# Editing a nanobody against an AMP-binding enzyme C-terminal domain-containing protein

The target, an AMP-binding enzyme C-terminal domain-containing protein: MISPEEVEQVLRSHPDIEDAAVIGVPDVEWGEEVRAVVVGRSEQIDEDMIIEFCRDKIAGFKRPRSVVFVRELPRNVMGKVLKRDLREEFSYPIESRE

The starting nanobody, numbered sequentially along its chain: QVKLEESGGGLVQAGGSLRLSCAASERKAGKQTSAWFRQAPGAEREFVAVITGLAGRTYYADSVKGRFTISRDNAKVTVYLQMNNLKREDTAVYFCAVSRYADLGIAESLFDYWGQGTQVTVSS

All structures and binding effects described here were computed, not measured, and however plausible, they remain predictions.

## p.Lys31Thr

In the nanobody's CDR1, Lys31 formed a salt bridge with target Glu47, hydrogen-bonded to the backbone of target Val67 and rested against target Ile94. Replacing it with threonine was predicted to be beneficial, and this variant became the current lead. Thr31 kept only the Ile94 contact. Exposed polar interactions may have repaid too little of the cost of immobilizing a flexible lysine.

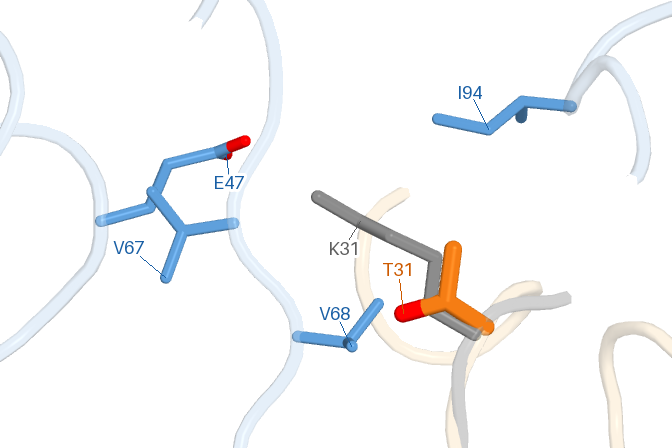
The p.Lys31Thr edit beside target Glu47, Val67, Val68 and Ile94, with the old side chain gray, the new one orange and target residues blue. Dashes in these pictures mark polar contacts in a single prediction; only those that persist from model to model count as bonds in the text.

## p.Gln32Arg

The neighboring CDR1 residue, Gln32, had no lasting contact with the target. Arginine here was predicted to diminish binding, so the edit was dropped. Arg32 found no partner either. Nanobody Lys28 gained a salt bridge with target Glu47, and CDR3 gained contacts with target Arg71, while nanobody Leu54 lost target Tyr92. These mixed changes offered no clear explanation.

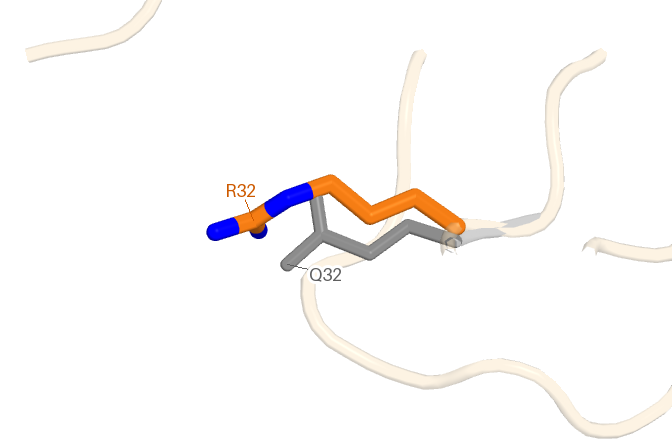
The p.Gln32Arg edit, with no target residue near enough to draw.

## p.Gly105Ala

Gly105, in CDR3, did not consistently touch the target. The change to alanine was predicted to be deleterious and was not kept. Ala105 grazed target Arg71, and contacts appeared elsewhere with target Val68, Glu89 and Arg71. Those gains did not explain the result, although the loop may have needed glycine's backbone freedom.

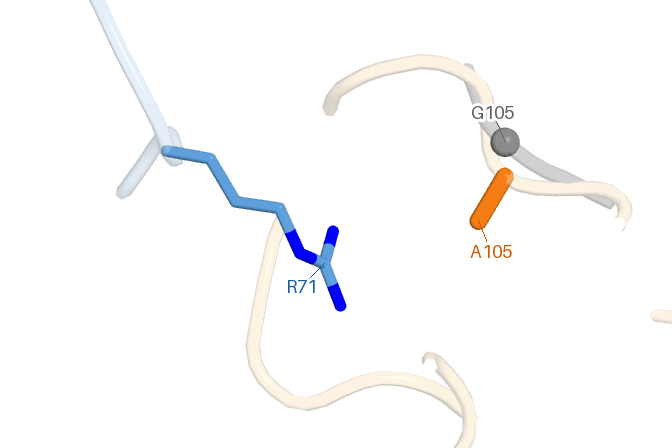
The p.Gly105Ala edit beside target Arg71.

## p.Gly56Arg

Gly56 lay in CDR2, with no persistent target contact of its own. Substituting arginine was predicted to diminish binding sharply, leaving the current lead in place. Arg56 engaged nothing, despite nearby target glutamates, and nanobody Leu54 lost its contact with target Tyr92. Glycine can adopt backbone angles that strain other residues, so its removal may have distorted the turn.

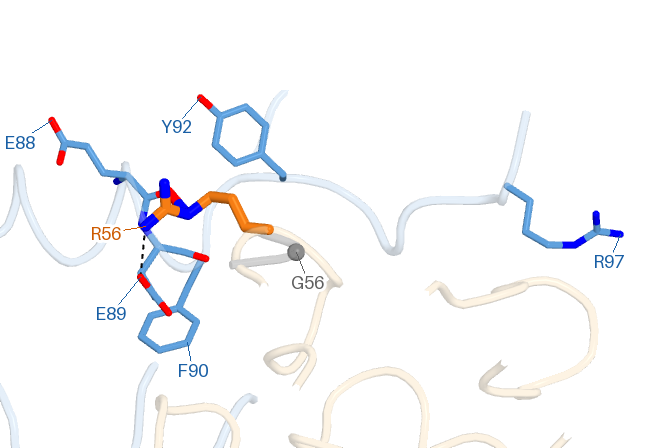
The p.Gly56Arg edit near target Glu88, Glu89, Phe90, Tyr92 and Arg97.

## p.Gly30Val/p.Gln32Arg/p.Gly53Pro/p.Leu110Glu

This variant altered Gly30 and Gln32 in CDR1, Gly53 in CDR2 and Leu110 in CDR3. Only Leu110 had a regular partner, lying against target Arg71. Together, the edits were predicted to boost binding, and all four passed into the current lead.

Val30 brushed target Ile94, Arg32 now formed a salt bridge with target Glu47, and Pro53 stayed clear of the target. Glu110 kept the Arg71 contact and added a backbone hydrogen bond to it, while nanobody Ala55 gained a backbone-to-backbone bond with target Glu89. Replacing two glycines may have stiffened the loops in a useful shape, but no single edit could be credited.

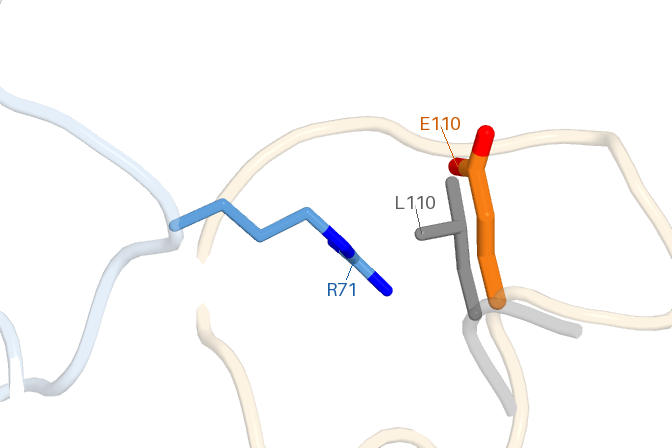
The p.Leu110Glu edit beside target Arg71.

## p.Asp103Arg

Asp103, in CDR3, touched target Val70 and held target Arg71 through both a salt bridge and a hydrogen bond to its backbone. Reversing the charge was predicted to be deleterious, and aspartate was retained. Arg103 made none of these contacts. Hydrogen bonds from nanobody Thr52 and Ala55 to target Glu89, and from nanobody Glu110 to target Arg71, also vanished, although nanobody Asn74 reached target Ile94. A positive side chain was probably unwelcome beside the target's arginine.

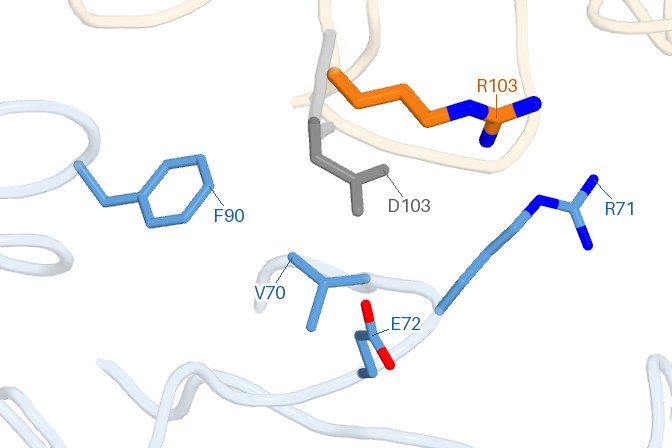
The p.Asp103Arg edit near target Val70, Arg71, Glu72 and Phe90.

## p.Leu54Gly/p.Arg57Lys/p.Ser99Lys/p.Tyr101Asn

In CDR2, Leu54 nestled among target Arg35, Phe90, Tyr92 and Ile94, and Arg57 formed a salt bridge with target Glu89. In CDR3, Ser99 skimmed target Arg71, and Tyr101 lay along target Phe69, Val70 and Arg71. The combined edits were predicted to diminish binding and were discarded.

The nanobody shifted on the target. Lys57 preserved the salt bridge, but Gly54 only grazed target Glu89 and Tyr92, Asn101 retained only target Arg71, and Lys99 brought a like charge near that arginine. Nanobody Thr52 and Asp103 also lost hydrogen bonds. New polar contacts elsewhere apparently could not offset the reduced packing and possible repulsion.

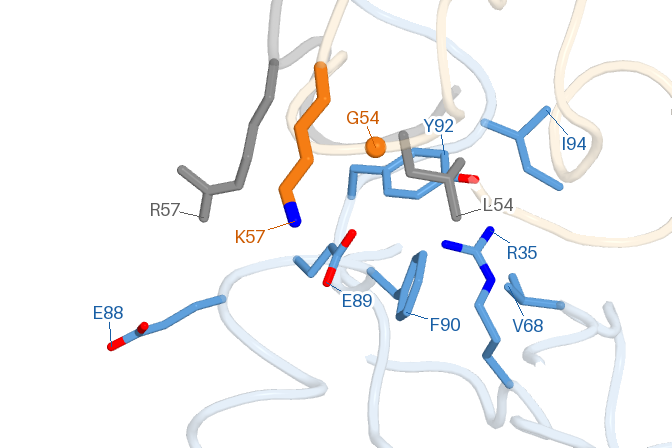
The p.Leu54Gly and p.Arg57Lys edits near target Arg35, Glu89, Phe90, Tyr92 and Ile94.

## p.Arg32Asn/p.Ala55Trp/p.Tyr101Gln/p.Glu110Trp

Nanobody Arg32 paired with target Glu47, while Ala55 sat against target Glu89 and Tyr92, bonding to the glutamate's backbone. Nanobody Tyr101 covered target Phe69 through Arg71, and Glu110 also engaged that arginine. This variant was predicted to be strongly deleterious and was set aside. No reliable binding arrangement emerged, so new contacts could not be assigned. The bulky tryptophans may have crowded the interface, but neither was tested alone.

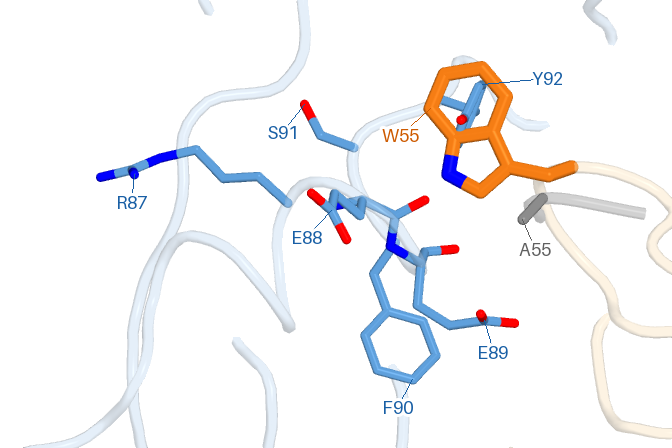
The p.Ala55Trp edit near target Glu89, Phe90 and Tyr92, with the variant laid onto the earlier design's pose.

## p.Asp103Lys

Here lysine replaced nanobody Asp103, the partner of target Val70 and Arg71. The edit was predicted to diminish binding, and the current lead stood. Like arginine, Lys103 failed to engage the target, and the backbone hydrogen bonds of nanobody Ala55 and Glu110 disappeared. Two basic residues giving the same result suggested that this site favored a negative charge.

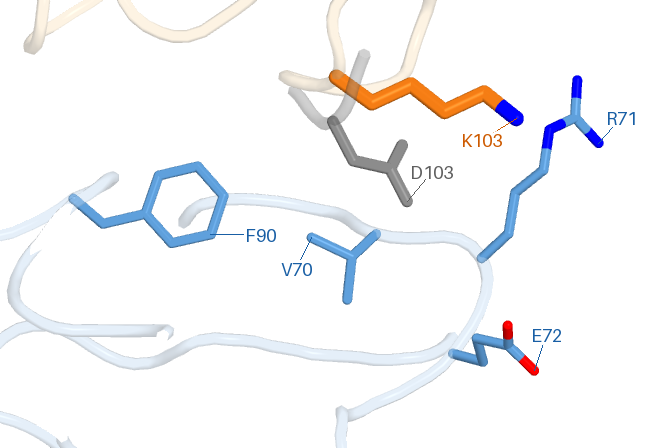
The p.Asp103Lys edit near target Val70, Arg71, Glu72 and Phe90.

## p.Thr52Asn/p.Leu54Tyr/p.Arg57Ser/p.Asp103Glu

Nanobody Thr52 and Arg57 both held target Glu89, by a hydrogen bond and a salt bridge respectively. Leu54 occupied the patch around target Phe90, and Asp103 paired with target Arg71. Changing all four was predicted to be deleterious, so none was carried forward.

Asn52 kept its hydrogen bond, and Tyr54 exchanged target Tyr92 for Val68. Ser57, however, no longer reached target Glu89, and nanobody Ala55 lost its backbone bond there. Glu103 still touched target Val70 and Arg71, with the hydrogen bond but without the salt bridge. Losing both ion pairs was a plausible cause.

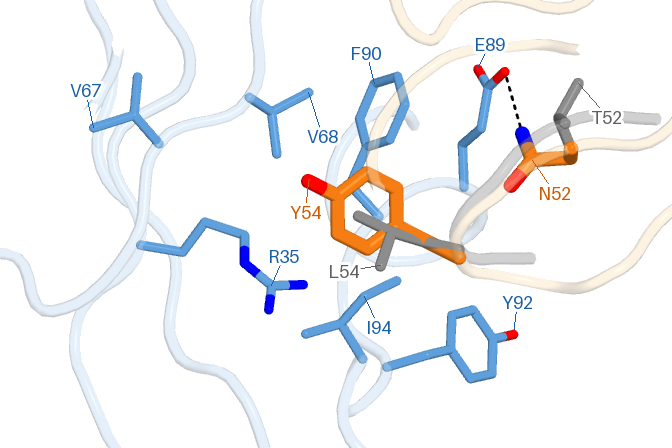
The p.Leu54Tyr and p.Thr52Asn edits near target Arg35, Val68, Glu89, Phe90, Tyr92 and Ile94.

## p.Leu54Pro

Nanobody Leu54 contacted target Arg35, Phe90, Tyr92 and Ile94. Proline in its place was predicted to diminish binding severely and was rejected. Pro54 retained only Tyr92, while nanobody Thr52 and Ala55 both lost their hold on target Glu89. The short ring probably could not fill the leucine's space and, directly after nanobody Pro53, may have bent CDR2 out of shape.

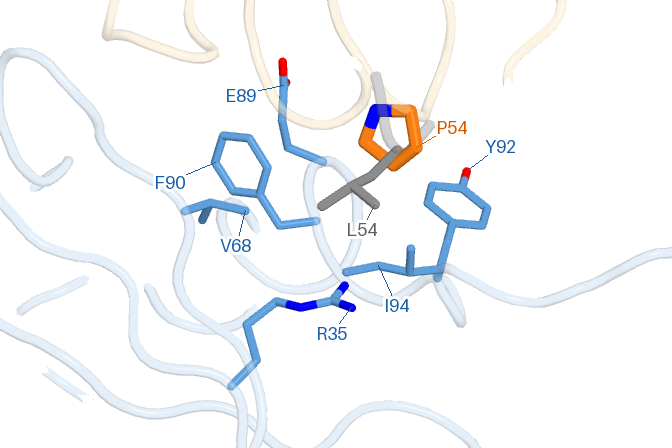
The p.Leu54Pro edit near target Arg35, Val68, Glu89, Phe90, Tyr92 and Ile94.

## p.Glu110Gln

Nanobody Glu110 rested against target Arg71 and made a backbone hydrogen bond to it. Removing its charge was predicted to be neutral, and the current lead kept glutamate. Gln110 preserved both interactions, which suggested that they depended on backbone placement and side-chain shape more than on charge.

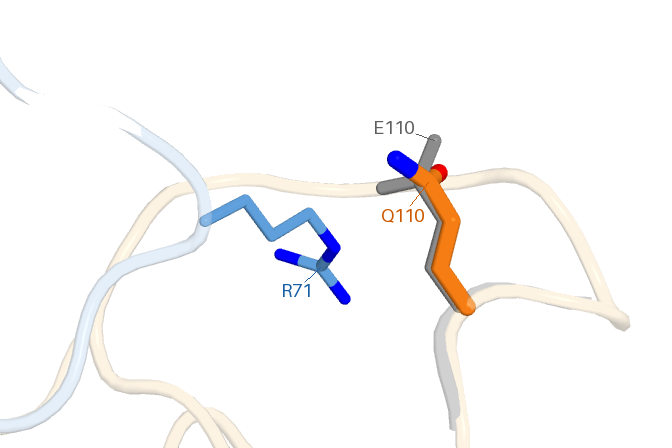
The p.Glu110Gln edit beside target Arg71.

## p.Thr31Asp/p.Arg32Gln/p.Arg57Tyr/p.Asp103Ser

Nanobody Thr31 touched target Ile94, while Arg32, Arg57 and Asp103 formed salt bridges with target Glu47, Glu89 and Arg71, respectively. A strongly deleterious effect was predicted for this variant, which went no further. Its position on the target was too uncertain to define contacts. Removing charged partners from all three CDRs may have left too little to orient the nanobody.

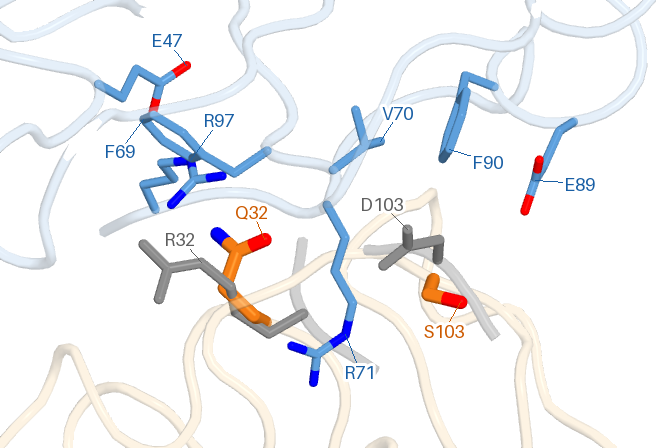
The p.Asp103Ser and p.Arg32Gln edits, shown with target Glu47, Phe69, Val70, Arg71 and Glu89.

## p.Lys28Ser

Lys28, in CDR1, made only glancing contact with target Glu47. Shortening it to serine was predicted to leave binding essentially unchanged, and the edit was not adopted. Ser28 had no regular partner, so the lysine's marginal contact had probably contributed little.

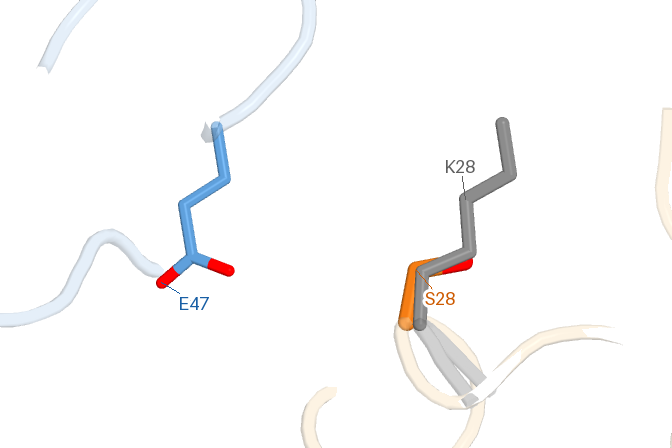
The p.Lys28Ser edit near target Glu47.

## p.Tyr101Lys

The ring of nanobody Tyr101 lay along target Phe69, Val70 and Arg71. Lysine was predicted to be neutral here, and tyrosine stayed. Lys101 touched the same residues, its long hydrocarbon stem perhaps standing in for the ring. Nanobody Arg100 traded its salt bridge with target Glu43 for a hydrogen bond to the backbone of target Ile45. Nanobody Ala102 gained target Val68, while Glu110 lost its backbone bond, and these changes may have balanced out.

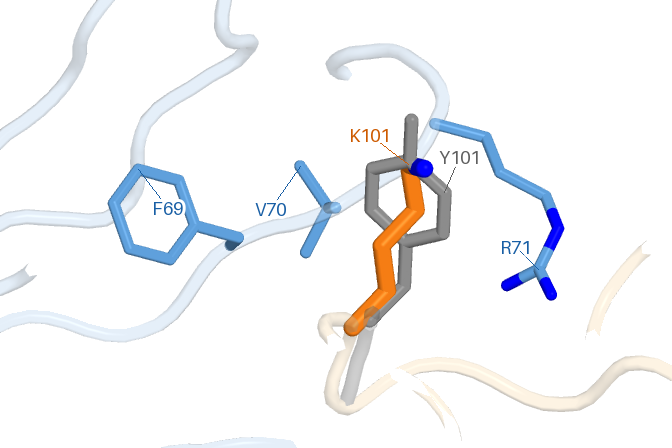
The p.Tyr101Lys edit beside target Phe69, Val70 and Arg71.

## p.Glu108Pro

Glu108 sat in CDR3, away from the target. The predicted effect of proline was neutral, so the current lead was unchanged. Pro108 likewise made no contact, and this part of the loop apparently tolerated a more rigid backbone.

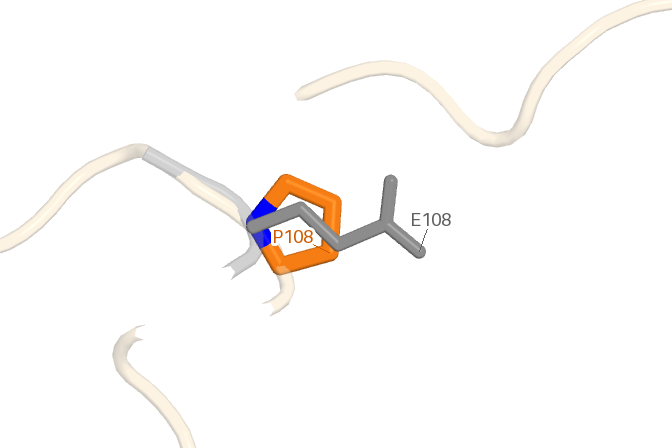
The p.Glu108Pro edit, with no target residue near enough to draw.

## p.Leu54Lys/p.Arg100Lys/p.Asp103Thr/p.Leu104Met

Nanobody Leu54 filled the patch around target Phe90. In CDR3, Arg100 paired with target Glu43, Asp103 paired with target Arg71, and Leu104 brushed that arginine. These edits were predicted to diminish binding greatly and were abandoned. The variant could not be placed on the target with confidence. Putting a charge in a largely hydrophobic patch while removing the aspartate could explain this, though the individual effects were not separable.

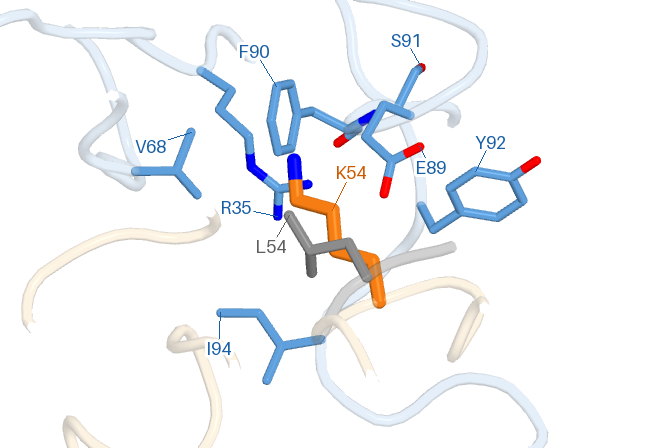
The p.Leu54Lys edit near target Arg35, Phe90, Tyr92 and Ile94, with the variant laid onto the earlier design's pose.

## p.Arg32Gln

This edit restored the original glutamine in place of nanobody Arg32, which formed a salt bridge with target Glu47. The reversion was predicted to be neutral, and the current lead retained arginine. Gln32 lost the bridge and gained nothing. The ion pair therefore seemed dispensable, and the earlier four-edit gain probably arose from the other changes.

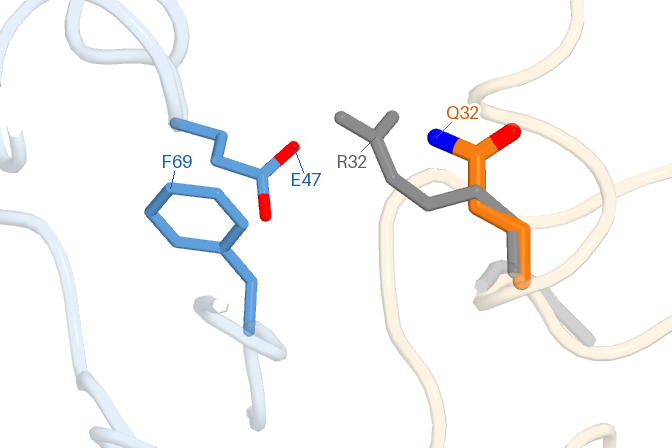
The p.Arg32Gln edit near target Glu47 and Phe69.

## p.Thr52Ser/p.Ser99Phe/p.Tyr101Phe/p.Glu110Asp

Nanobody Thr52 hydrogen-bonded to target Glu89. Ser99, Tyr101 and Glu110 clustered around target Arg71, with Tyr101 also covering target Phe69 and Val70. The variant was predicted to be highly deleterious and did not replace the current lead. It yielded no trustworthy model of the complex. Phe99, the least conservative change, may have crowded target Arg71, but the other edits could not be excluded as causes.

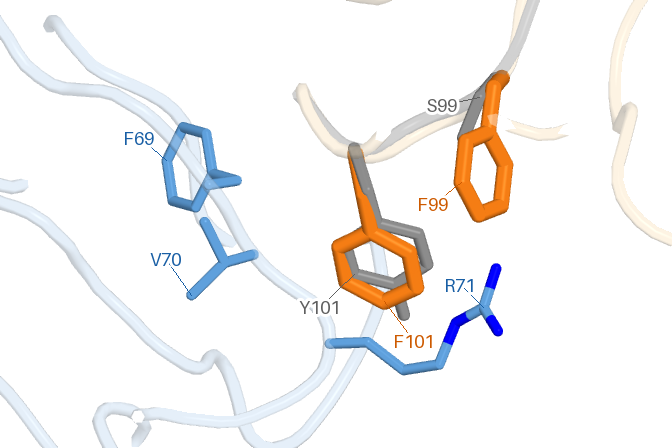
The p.Tyr101Phe and p.Ser99Phe edits near target Phe69, Val70 and Arg71.

## The resulting design

The best design carried p.Gly30Val/p.Lys31Thr/p.Gln32Arg/p.Gly53Pro/p.Leu110Glu. It had a confidently modelled interface and was predicted to bind far better than the starting nanobody.

Its sequence: QVKLEESGGGLVQAGGSLRLSCAASERKAVTRTSAWFRQAPGAEREFVAVITPLAGRTYYADSVKGRFTISRDNAKVTVYLQMNNLKREDTAVYFCAVSRYADLGIAESEFDYWGQGTQVTVSS

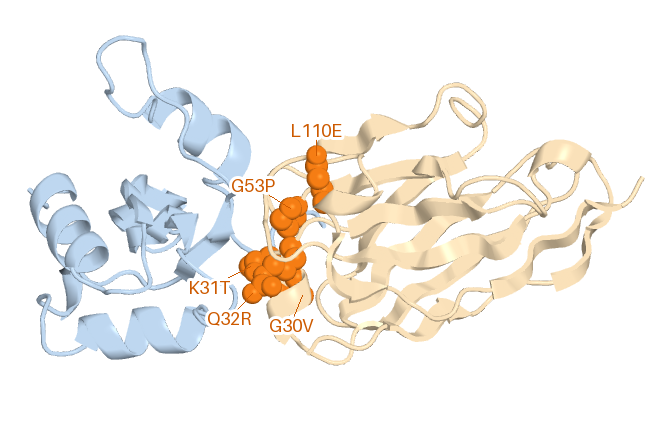
The whole final complex, with the target pale blue, the nanobody pale orange and side chains that differ from the start as orange spheres.

## What the target asked of a binder

The predictions favored an interface anchored by CDR2 and CDR3. In CDR2, leucine at position 54 suited the patch formed by target Arg35, Phe90, Tyr92 and Ile94. Beside it, nanobody Thr52, Ala55 and Arg57 offered helical target Glu89 a hydrogen-bonding side chain, a backbone partner and a positive charge, although these positions were never edited alone.

In CDR3, the predictions favored aspartate at position 103, facing target Arg71, with nanobody Ala102 bonding to the strand backbone at target Phe69. Position 101 accepted tyrosine or lysine, both long enough to lie along that strand, and position 110 accepted glutamate or glutamine. In CDR1, threonine was preferred to lysine at position 31, beside target Ile94, whereas the salt bridge to target Glu47 appeared optional.

The nanobody changes to avoid, according to the predictions, were a positive charge at 103, proline at 54, arginine for Gly56 and alanine for Gly105. The two glycines showed that residues without target contacts could still matter, probably by shaping the loops that made them.